User: How does this starting nanobody sit on its target, a bacterial thioesterase domain-containing protein?

Nanobody: EVQLLESGGGLVQAGDSLRLSCAASGRTSSIAAMGWFRQAPGKEREFVAAIDLDDGDTYYADSVKGRFTISRDNAKNTVYLQMNSLKPEDTAIYYCAANRRRILTEPKDEKDYNYWGQGTQVTVSS

Target: MNDTSVPEGFKPIKRLAAFMEMLGPIYVKTVGKSHIVALRIDEKHLNIAGIAHGGMLVTLADSALGINLSYHDEPPRRLVTVNLSTDFLQPAKLGDWIEAHVTVQRMGIHLAFASCNLMCGTKHVLRASGVFAVLQAGSTIPSKERFDG

Backbone model:
């Protein structure tokens, strides 16, 4: 059956960019300095085989990495993805609640490094490693952005 | 550091209006949201209204929708709460709050706010 419940502490992310809005709702729960980014697998997320689309899972991982790195410091840093390596470990199915758990390894002046595990309960769905470029003040990136991962 | 100074509270009759002000000073350039919370005697502090200073979106508790309006004056780093059609159940200490970091979710949770004013009393008699 469709499980529409949202686990305690998760709230919808405000103002998703158009691409992420199509995948939404996307949720976040903040625990200390960590931001757990999550969604529930719905029919729109499925590939032809009826399991969660790998590209959608990669998009969730990239977004979670970006959020955790951006909000690692005050004020939040602007970042762009430079490299994203992923391994698909186990399938996710319709109705699964997927949580992206991020570990920040390094927040440098020019480059930032983090890893991510997508989890459904104790099931490991995907692991990712990301490298991000830290954008300098005065870059051409708009100062007011929708969140998009 | 950010300091918040509320003003405009007082004693009024049911049906009257009041306007609360909250002036922010200090390192205000990165304030992402400002809001109002209230605490009635014997009750927990509850959300009233908030404004996202990046996009101007406003948020209201259901109990005040249509009666209260939050607005801002960016030139003075000040937000206002216009409270119309006041009811005795609006009696409370009203607190201004601010958050300097970019907000991921709607700014309705008091845990999202880092800076708080001392509060201003609003009393509505019947």
């Amino acid at each position: 059956m469709n499980d529409t419940s949202v686990p305690e502490g998760f709230k919808p992310i405000k103002r998703l960019a158009a691409f992420m809005e199509m995948l939404g709702p996307i949720y976040v729960k903040t625990v200390g300095k960590s931001h757990i980014v999550a969604l529930r697998i719905d029919e729109k997320h499925l590939n032809i085989a009826g399991i969660a689309h790998g590209g959608m899972l990669v998009t969730l991982a990239d977004s979670a990495l970006g959020i955790n790195l951006s909000y690692h410091d005050e004020p939040p840093r602007r970042l762009v993805t430079v490299n994203l390596s992923t391994d698909f470990l186990q399938p996710a199915k319709l109705g699964d609640w997927i949580e992206a758990h991020v570990t920040v390894q390094r927040m440098g002046i020019h480059l930032a490094f983090a890893s991510c595990n997508l989890m459904c309960g104790t099931k490991h769905v995907l692991r990712a490693s990301g490298v991000f470029a830290v954008l300098q003040a005065g870059s051409t990136i708009p100062s007011k952005e929708r969140f998009d991962g | 550091e950010v300091q918040l100074l509320e003003s405009g509270g007082g004693l009024v009759q049911a049906g009257d209006s009041l306007r609360l002000s909250c002036a922010a000073s200090g390192r205000t350039s990165s304030i992402a949201a400002m809001g109002w919370f209230r605490q009635a005697p014997g009750k927990e502090r509850e959300f009233v209204a908030a404004i996202d200073l990046d996009d101007g979106d406003t948020y209201y508790a259901d109990s005040v929708k249509g009666r209260f309006t939050i607005s801002r004056d960016n030139a003075k780093n000040t937000v206002y709460l216009q409270m119309n059609s006041l009811k005795p159940e609006d009696t409370a200490i009203y607190y201004c709050a601010a958050n300097r970091r970019r907000i991921l979710t709607e700014p309705k949770d008091e845990k999202d706010y880092n800076y708080w004013g001392q509060g201003t009393q609003v009393t509505v008699s019947s």

Reply: It uses CDR2 and CDR3. Numbering each chain sequentially, binder D52 and D55 form salt bridges with target K14, D55 also pairs with target R15, and binder Y59 hydrogen-bonds to K14.

In CDR3, binder L104 makes a backbone-to-backbone hydrogen bond with K14 and nestles against target V28, H35, I67 and Y71. Binder R101 rests on target E74, and binder R102 on Y71. Target K11 touches binder T105 and forms a salt bridge with binder D109.

All structures and binding outcomes here are computed predictions, not measurements.

User: Binder D52 pairs with target K14. Would D52->W leave the nanobody binding any differently from the starting design, our reference?

Reply: Yes, it is predicted to bind more weakly. No reliable pose emerges. Tryptophan removes a negative charge and adds bulk beside a lysine, and either could be the cost.

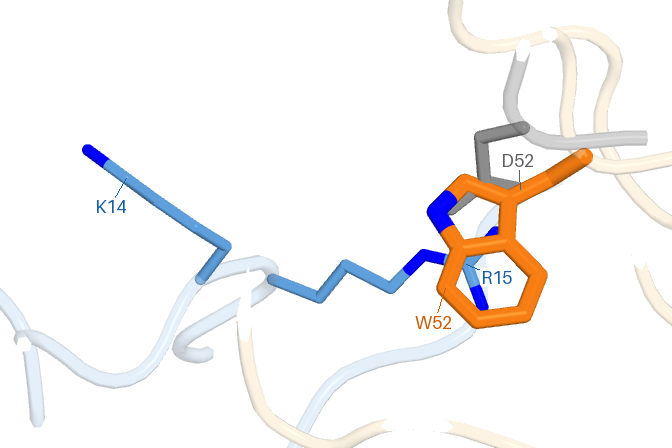
Binder D52->W near target K14 and R15, with the old side chain gray, the new one orange and target residues blue. Each close-up shows one of several predicted models, with close polar atoms joined by dashes; some don't hold up in repeat predictions, and the text doesn't count them.

User: Binder L104 lies against target V28, H35, I67 and Y71. Would the L104->I mutant be predicted to bind more weakly than the reference, or more strongly?

Reply: Probably neither, so leucine stays. Isoleucine keeps the backbone bond to target K14 and trades contact with I67 for target I13. This largely hydrophobic patch seems to accept either shape.

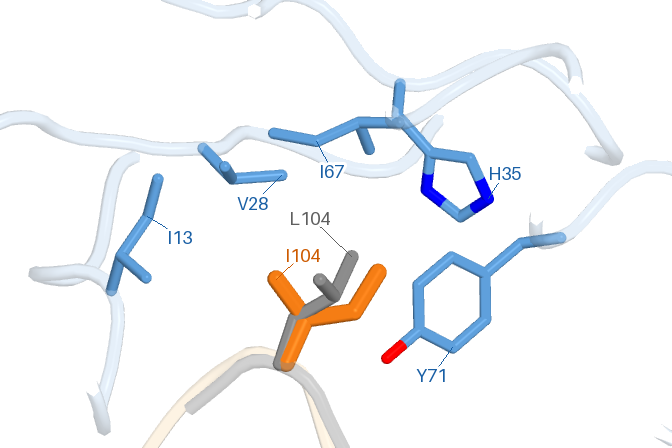
Binder L104->I among target I13, V28, H35, I67 and Y71.

User: Binder D55 pairs with target K14 and R15, and binder T105 touches target K11. What happens to predicted binding with D55->Y + T105->K?

Reply: It probably deteriorates sharply, and the mutant cannot be placed with confidence. Removing an acid and adding a lysine could both be unwelcome on this positive surface, but their effects cannot be separated.

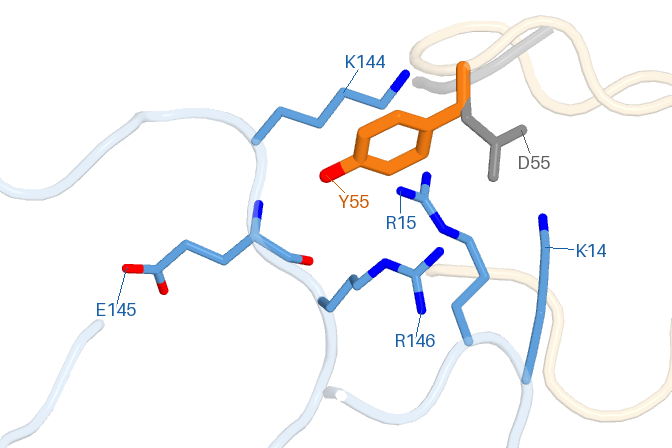
Binder D55->Y, laid onto the reference pose, with target K14, R15, K144, E145 and R146.

User: Binder S30, in CDR1, has no steady target contact. What's the verdict on S30->Q?

Reply: Indifferent: no real change is predicted, and the reference stands. Glutamine finds no lasting partner either, which may be why. Elsewhere, binder R100 comes to rest on target E74 without evident benefit.

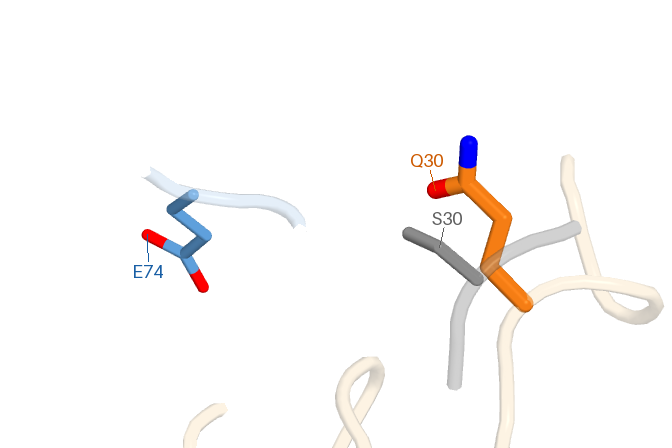
Binder S30->Q, shown with target E74.

User: Binder D55 pairs with target K14 and R15, while binder D112 has no regular partner. True or false: with D55->T + D112->I, the nanobody is no longer predicted to bind as well as the reference.

Reply: True, it is expected to bind far less well, and its pose is uncertain. Threonine cannot replace D55's salt bridges, a plausible cause, although losing D112 may matter too.

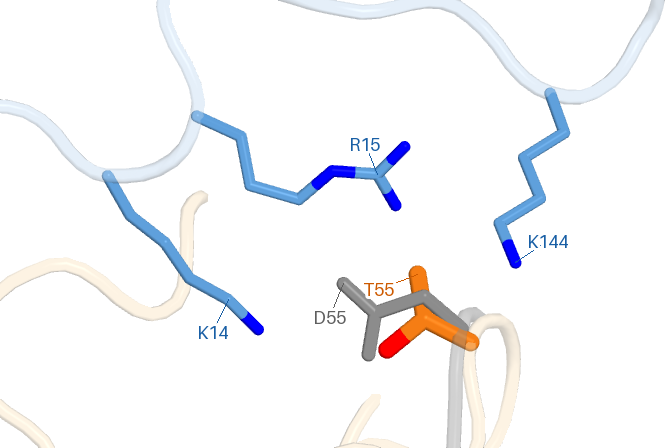
Binder D55->T, laid onto the reference pose, with target K14, R15 and K144.

User: Take binder D112 alone, still without a steady contact. Would D112->E make binding any different?

Reply: Yes, predicted binding is weaker, with no dependable pose. The charge is unchanged and the side chain only a little longer, and the contacts do not explain the loss.

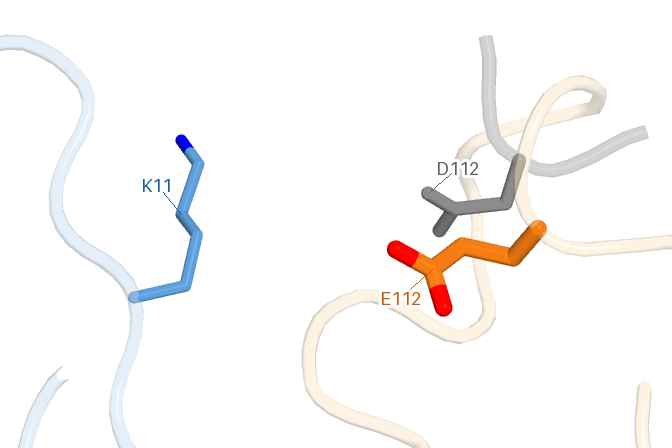
Binder D112->E, shown with target K11.

User: Binder Y59 hydrogen-bonds to target K14, and binder T105 leans on target K11. Would Y59->F + T105->A make modelled binding weaker or stronger?

Reply: Weaker, most likely. The mutant's placement is unclear. Phenylalanine lacks tyrosine's hydrogen-bonding hydroxyl, and alanine offers K11 less surface, so either swap could be responsible.

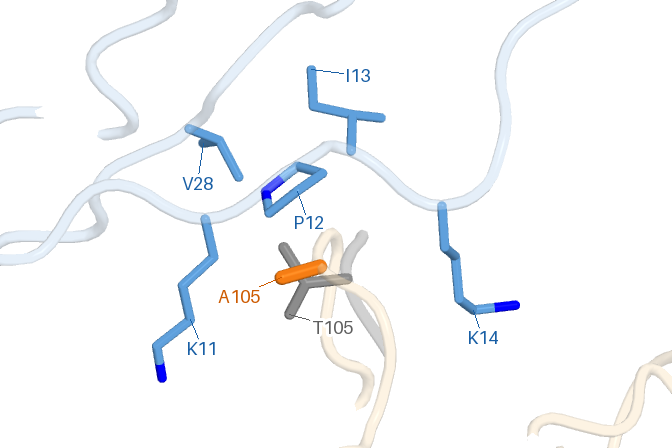
Binder T105->A with target K11, P12, I13, K14 and V28.

User: Binder R101 rests on target E74, and binder R102 on target Y71. What happens when the nanobody carries R101->Q + R102->H?

Reply: Binding is predicted to improve, and this mutant becomes the reference. Q101 only grazes E74. H102 keeps the Y71 contact, adds target P76, and hydrogen-bonds to E74 through both backbone and side chain. Binder D55 also picks up target S143. The compact polar ring seems to suit this target loop, though the gain belongs to the swaps together.

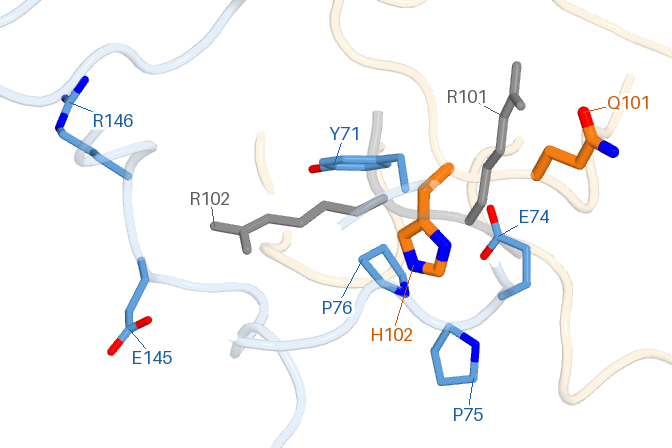
Binder R101->Q + R102->H with target Y71, E74, P75 and P76.

User: In this reference, binder D57 forms a salt bridge with target R15, and binder D112 with target K11. What's the verdict on D57->E + D112->Q?

Reply: Unfavorable: much weaker predicted binding, with no trustworthy pose. Glutamine gives up the charge facing K11, and the longer glutamate may fit poorly beside R15. Neither can be blamed alone.

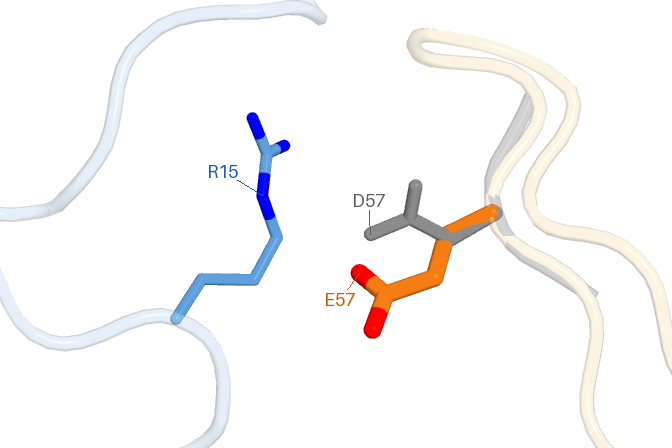
Binder D57->E, laid onto the reference pose, with target R15.

User: Binder L104 now touches target F147 as well as V28, H35, I67 and Y71. True or false: the L104->D mutant is expected to bind less well than the reference.

Reply: True, by prediction. Aspartate keeps the backbone bond to target K14, lies against that residue and hydrogen-bonds to target R15's backbone, but leaves the hydrophobic patch. The pose shifts: binder T28, I31 and M34 meet F147, while binder D55 loses target S143 and binder H102 loses target P76. Burying a charge is costly, which probably explains the retreat.

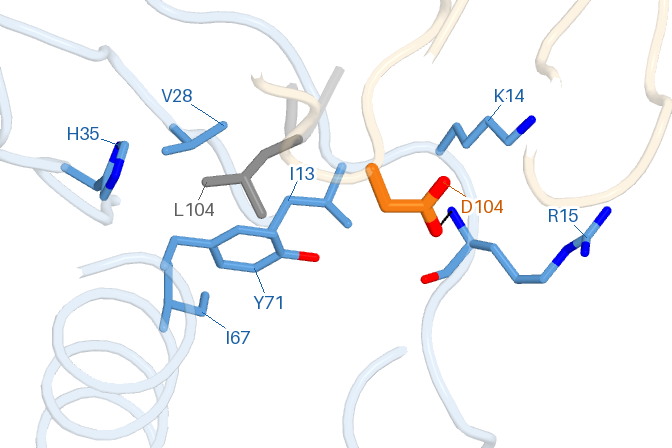
Binder L104->D with target K14, R15, V28, H35, I67 and Y71.

User: Binder D55 pairs with target R15 and touches target S143, while binder D109 lies against target K11 in a salt bridge. Would D55->N + D109->P change binding?

Reply: Yes, it is computed to be far weaker, and no convincing pose appears. Both swaps remove acids that face positive partners, and proline may also distort CDR3.

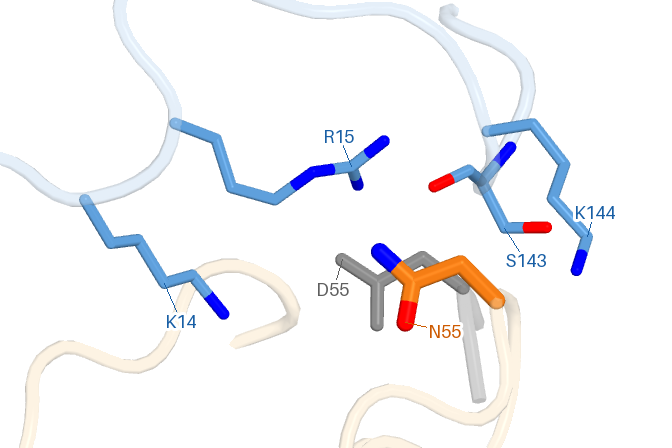
Binder D55->N, laid onto the reference pose, with target K14, R15, S143 and K144.

User: Binder H102 touches target Y71 and P76 and hydrogen-bonds to target E74. Would the H102->N mutant be expected to bind more weakly or more strongly?

Reply: More weakly, most likely. Asparagine retains only Y71. The pose shifts, with binder R100 gaining a salt bridge to E74 and binder D55 leaving target S143. This suggests that histidine's ring supplies a reach and shape that a small amide lacks.

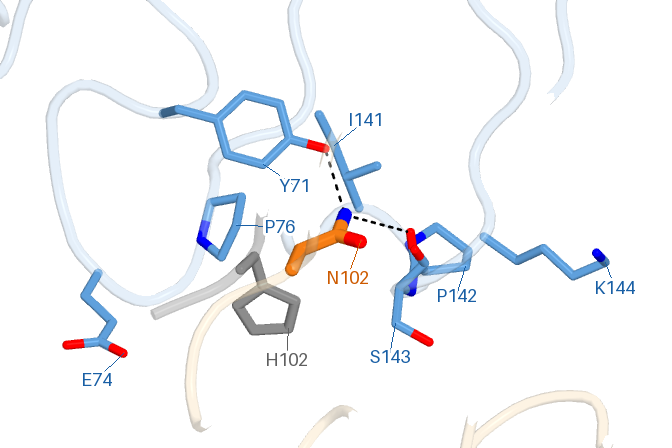
Binder H102->N with target Y71, E74, P76 and S143.

User: Binder D52 still forms its salt bridge with target K14. What happens to predicted binding with D52->E?

Reply: It probably improves, making this the new reference. E52 pairs with both K14 and target R15, and binder Y59 gains a hydrogen bond to R15, although binder D55 loses target S143. Unlike tryptophan, glutamate adds reach while keeping the charge, which likely accounts for the difference.

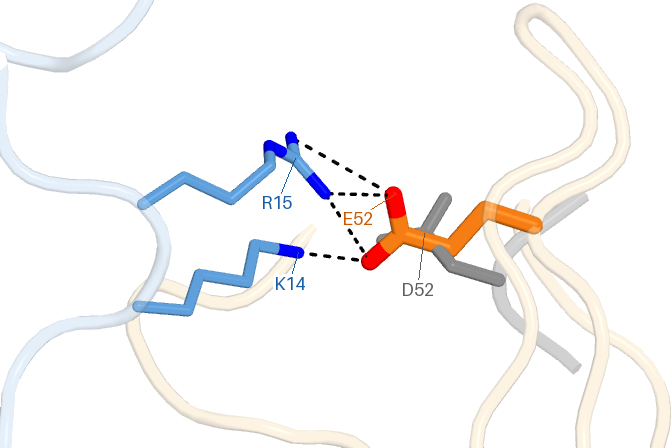
Binder D52->E with target K14 and R15.

User: Binder I103 hydrogen-bonds to target K14 through its backbone. What's the verdict on I103->D?

Reply: Unfavorable: modelled binding is weaker. The backbone bond survives, so the contacts offer no explanation. One possibility is that a charge is awkward next to binder L104's hydrophobic seat.

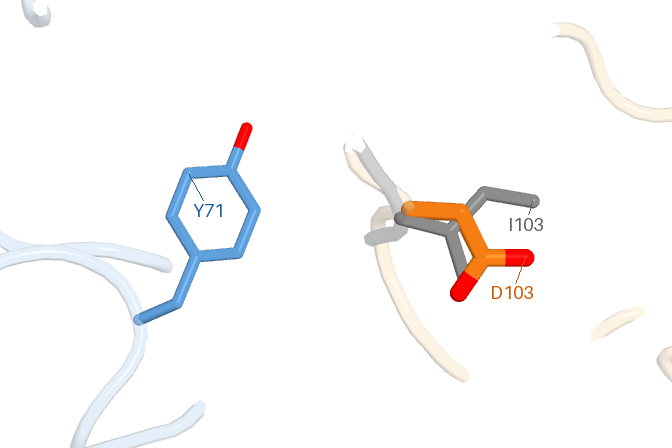
Binder I103->D, shown with target Y71.

User: Binder D57 pairs with target R15, and binder R100 just brushes target E74. True or false: with D57->I + R100->D, the nanobody is no longer expected to bind as well as the reference.

Reply: False; it is predicted to bind better, and both swaps are kept. I57 lies against R15 in place of the salt bridge, while D100 hardly meets E74. With binder E52 and D55 already balancing R15's charge, nonpolar contact with the arginine may be worth more than another acid. R100->D could contribute too, though its contacts do not show how.

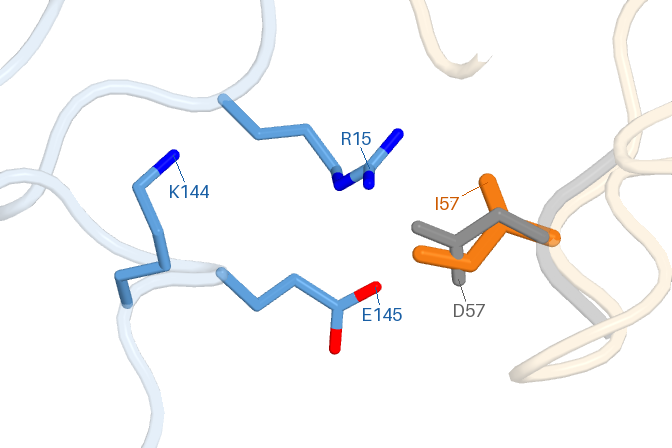
Binder D57->I with target R15, K144 and E145.

User: Which design comes out best overall?

Reply: The one carrying D52->E + D57->I + R100->D + R101->Q + R102->H. It is predicted to bind far better than the start, with a confidently modelled interface.

Its sequence: EVQLLESGGGLVQAGDSLRLSCAASGRTSSIAAMGWFRQAPGKEREFVAAIELDDGITYYADSVKGRFTISRDNAKNTVYLQMNSLKPEDTAIYYCAANDQHILTEPKDEKDYNYWGQGTQVTVSS

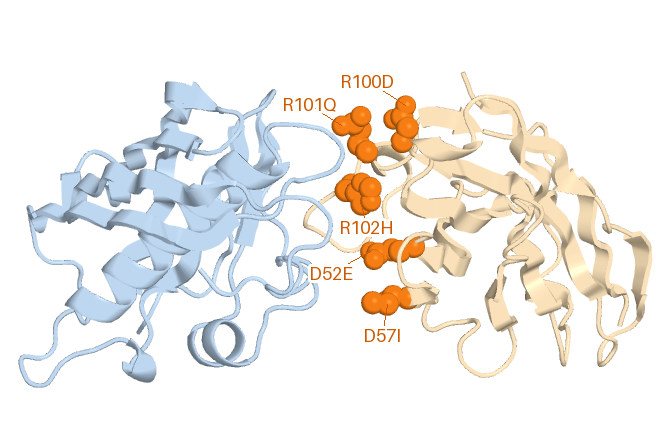
The whole final complex, with the target pale blue, the binder pale orange and side chains that differ from the start as orange spheres.

User: What does this target want from a binder?

Reply: The predictions favor acids facing its positive loop: binder E52 at target K14 and R15, binder D55 at R15, and binder D109 at target K11. Around R15, binder Y59 adds a hydrogen bond and binder I57 adds nonpolar contact, while binder T105 rests on K11. Of these positions, only 52 is tested alone.

In CDR3, they favor leucine or isoleucine at binder 104 for the patch around target V28, H35 and Y71, with the backbones of binder 103 and 104 bonding to K14. Histidine at binder 102 suits target E74 and P76.

They argue against aspartate at binder 103 or 104, tryptophan at 52, asparagine at 102 and even glutamate in place of D112. Every mutant that replaces binder D55 also fares far worse, always alongside another swap, so keeping that acid is the safer choice.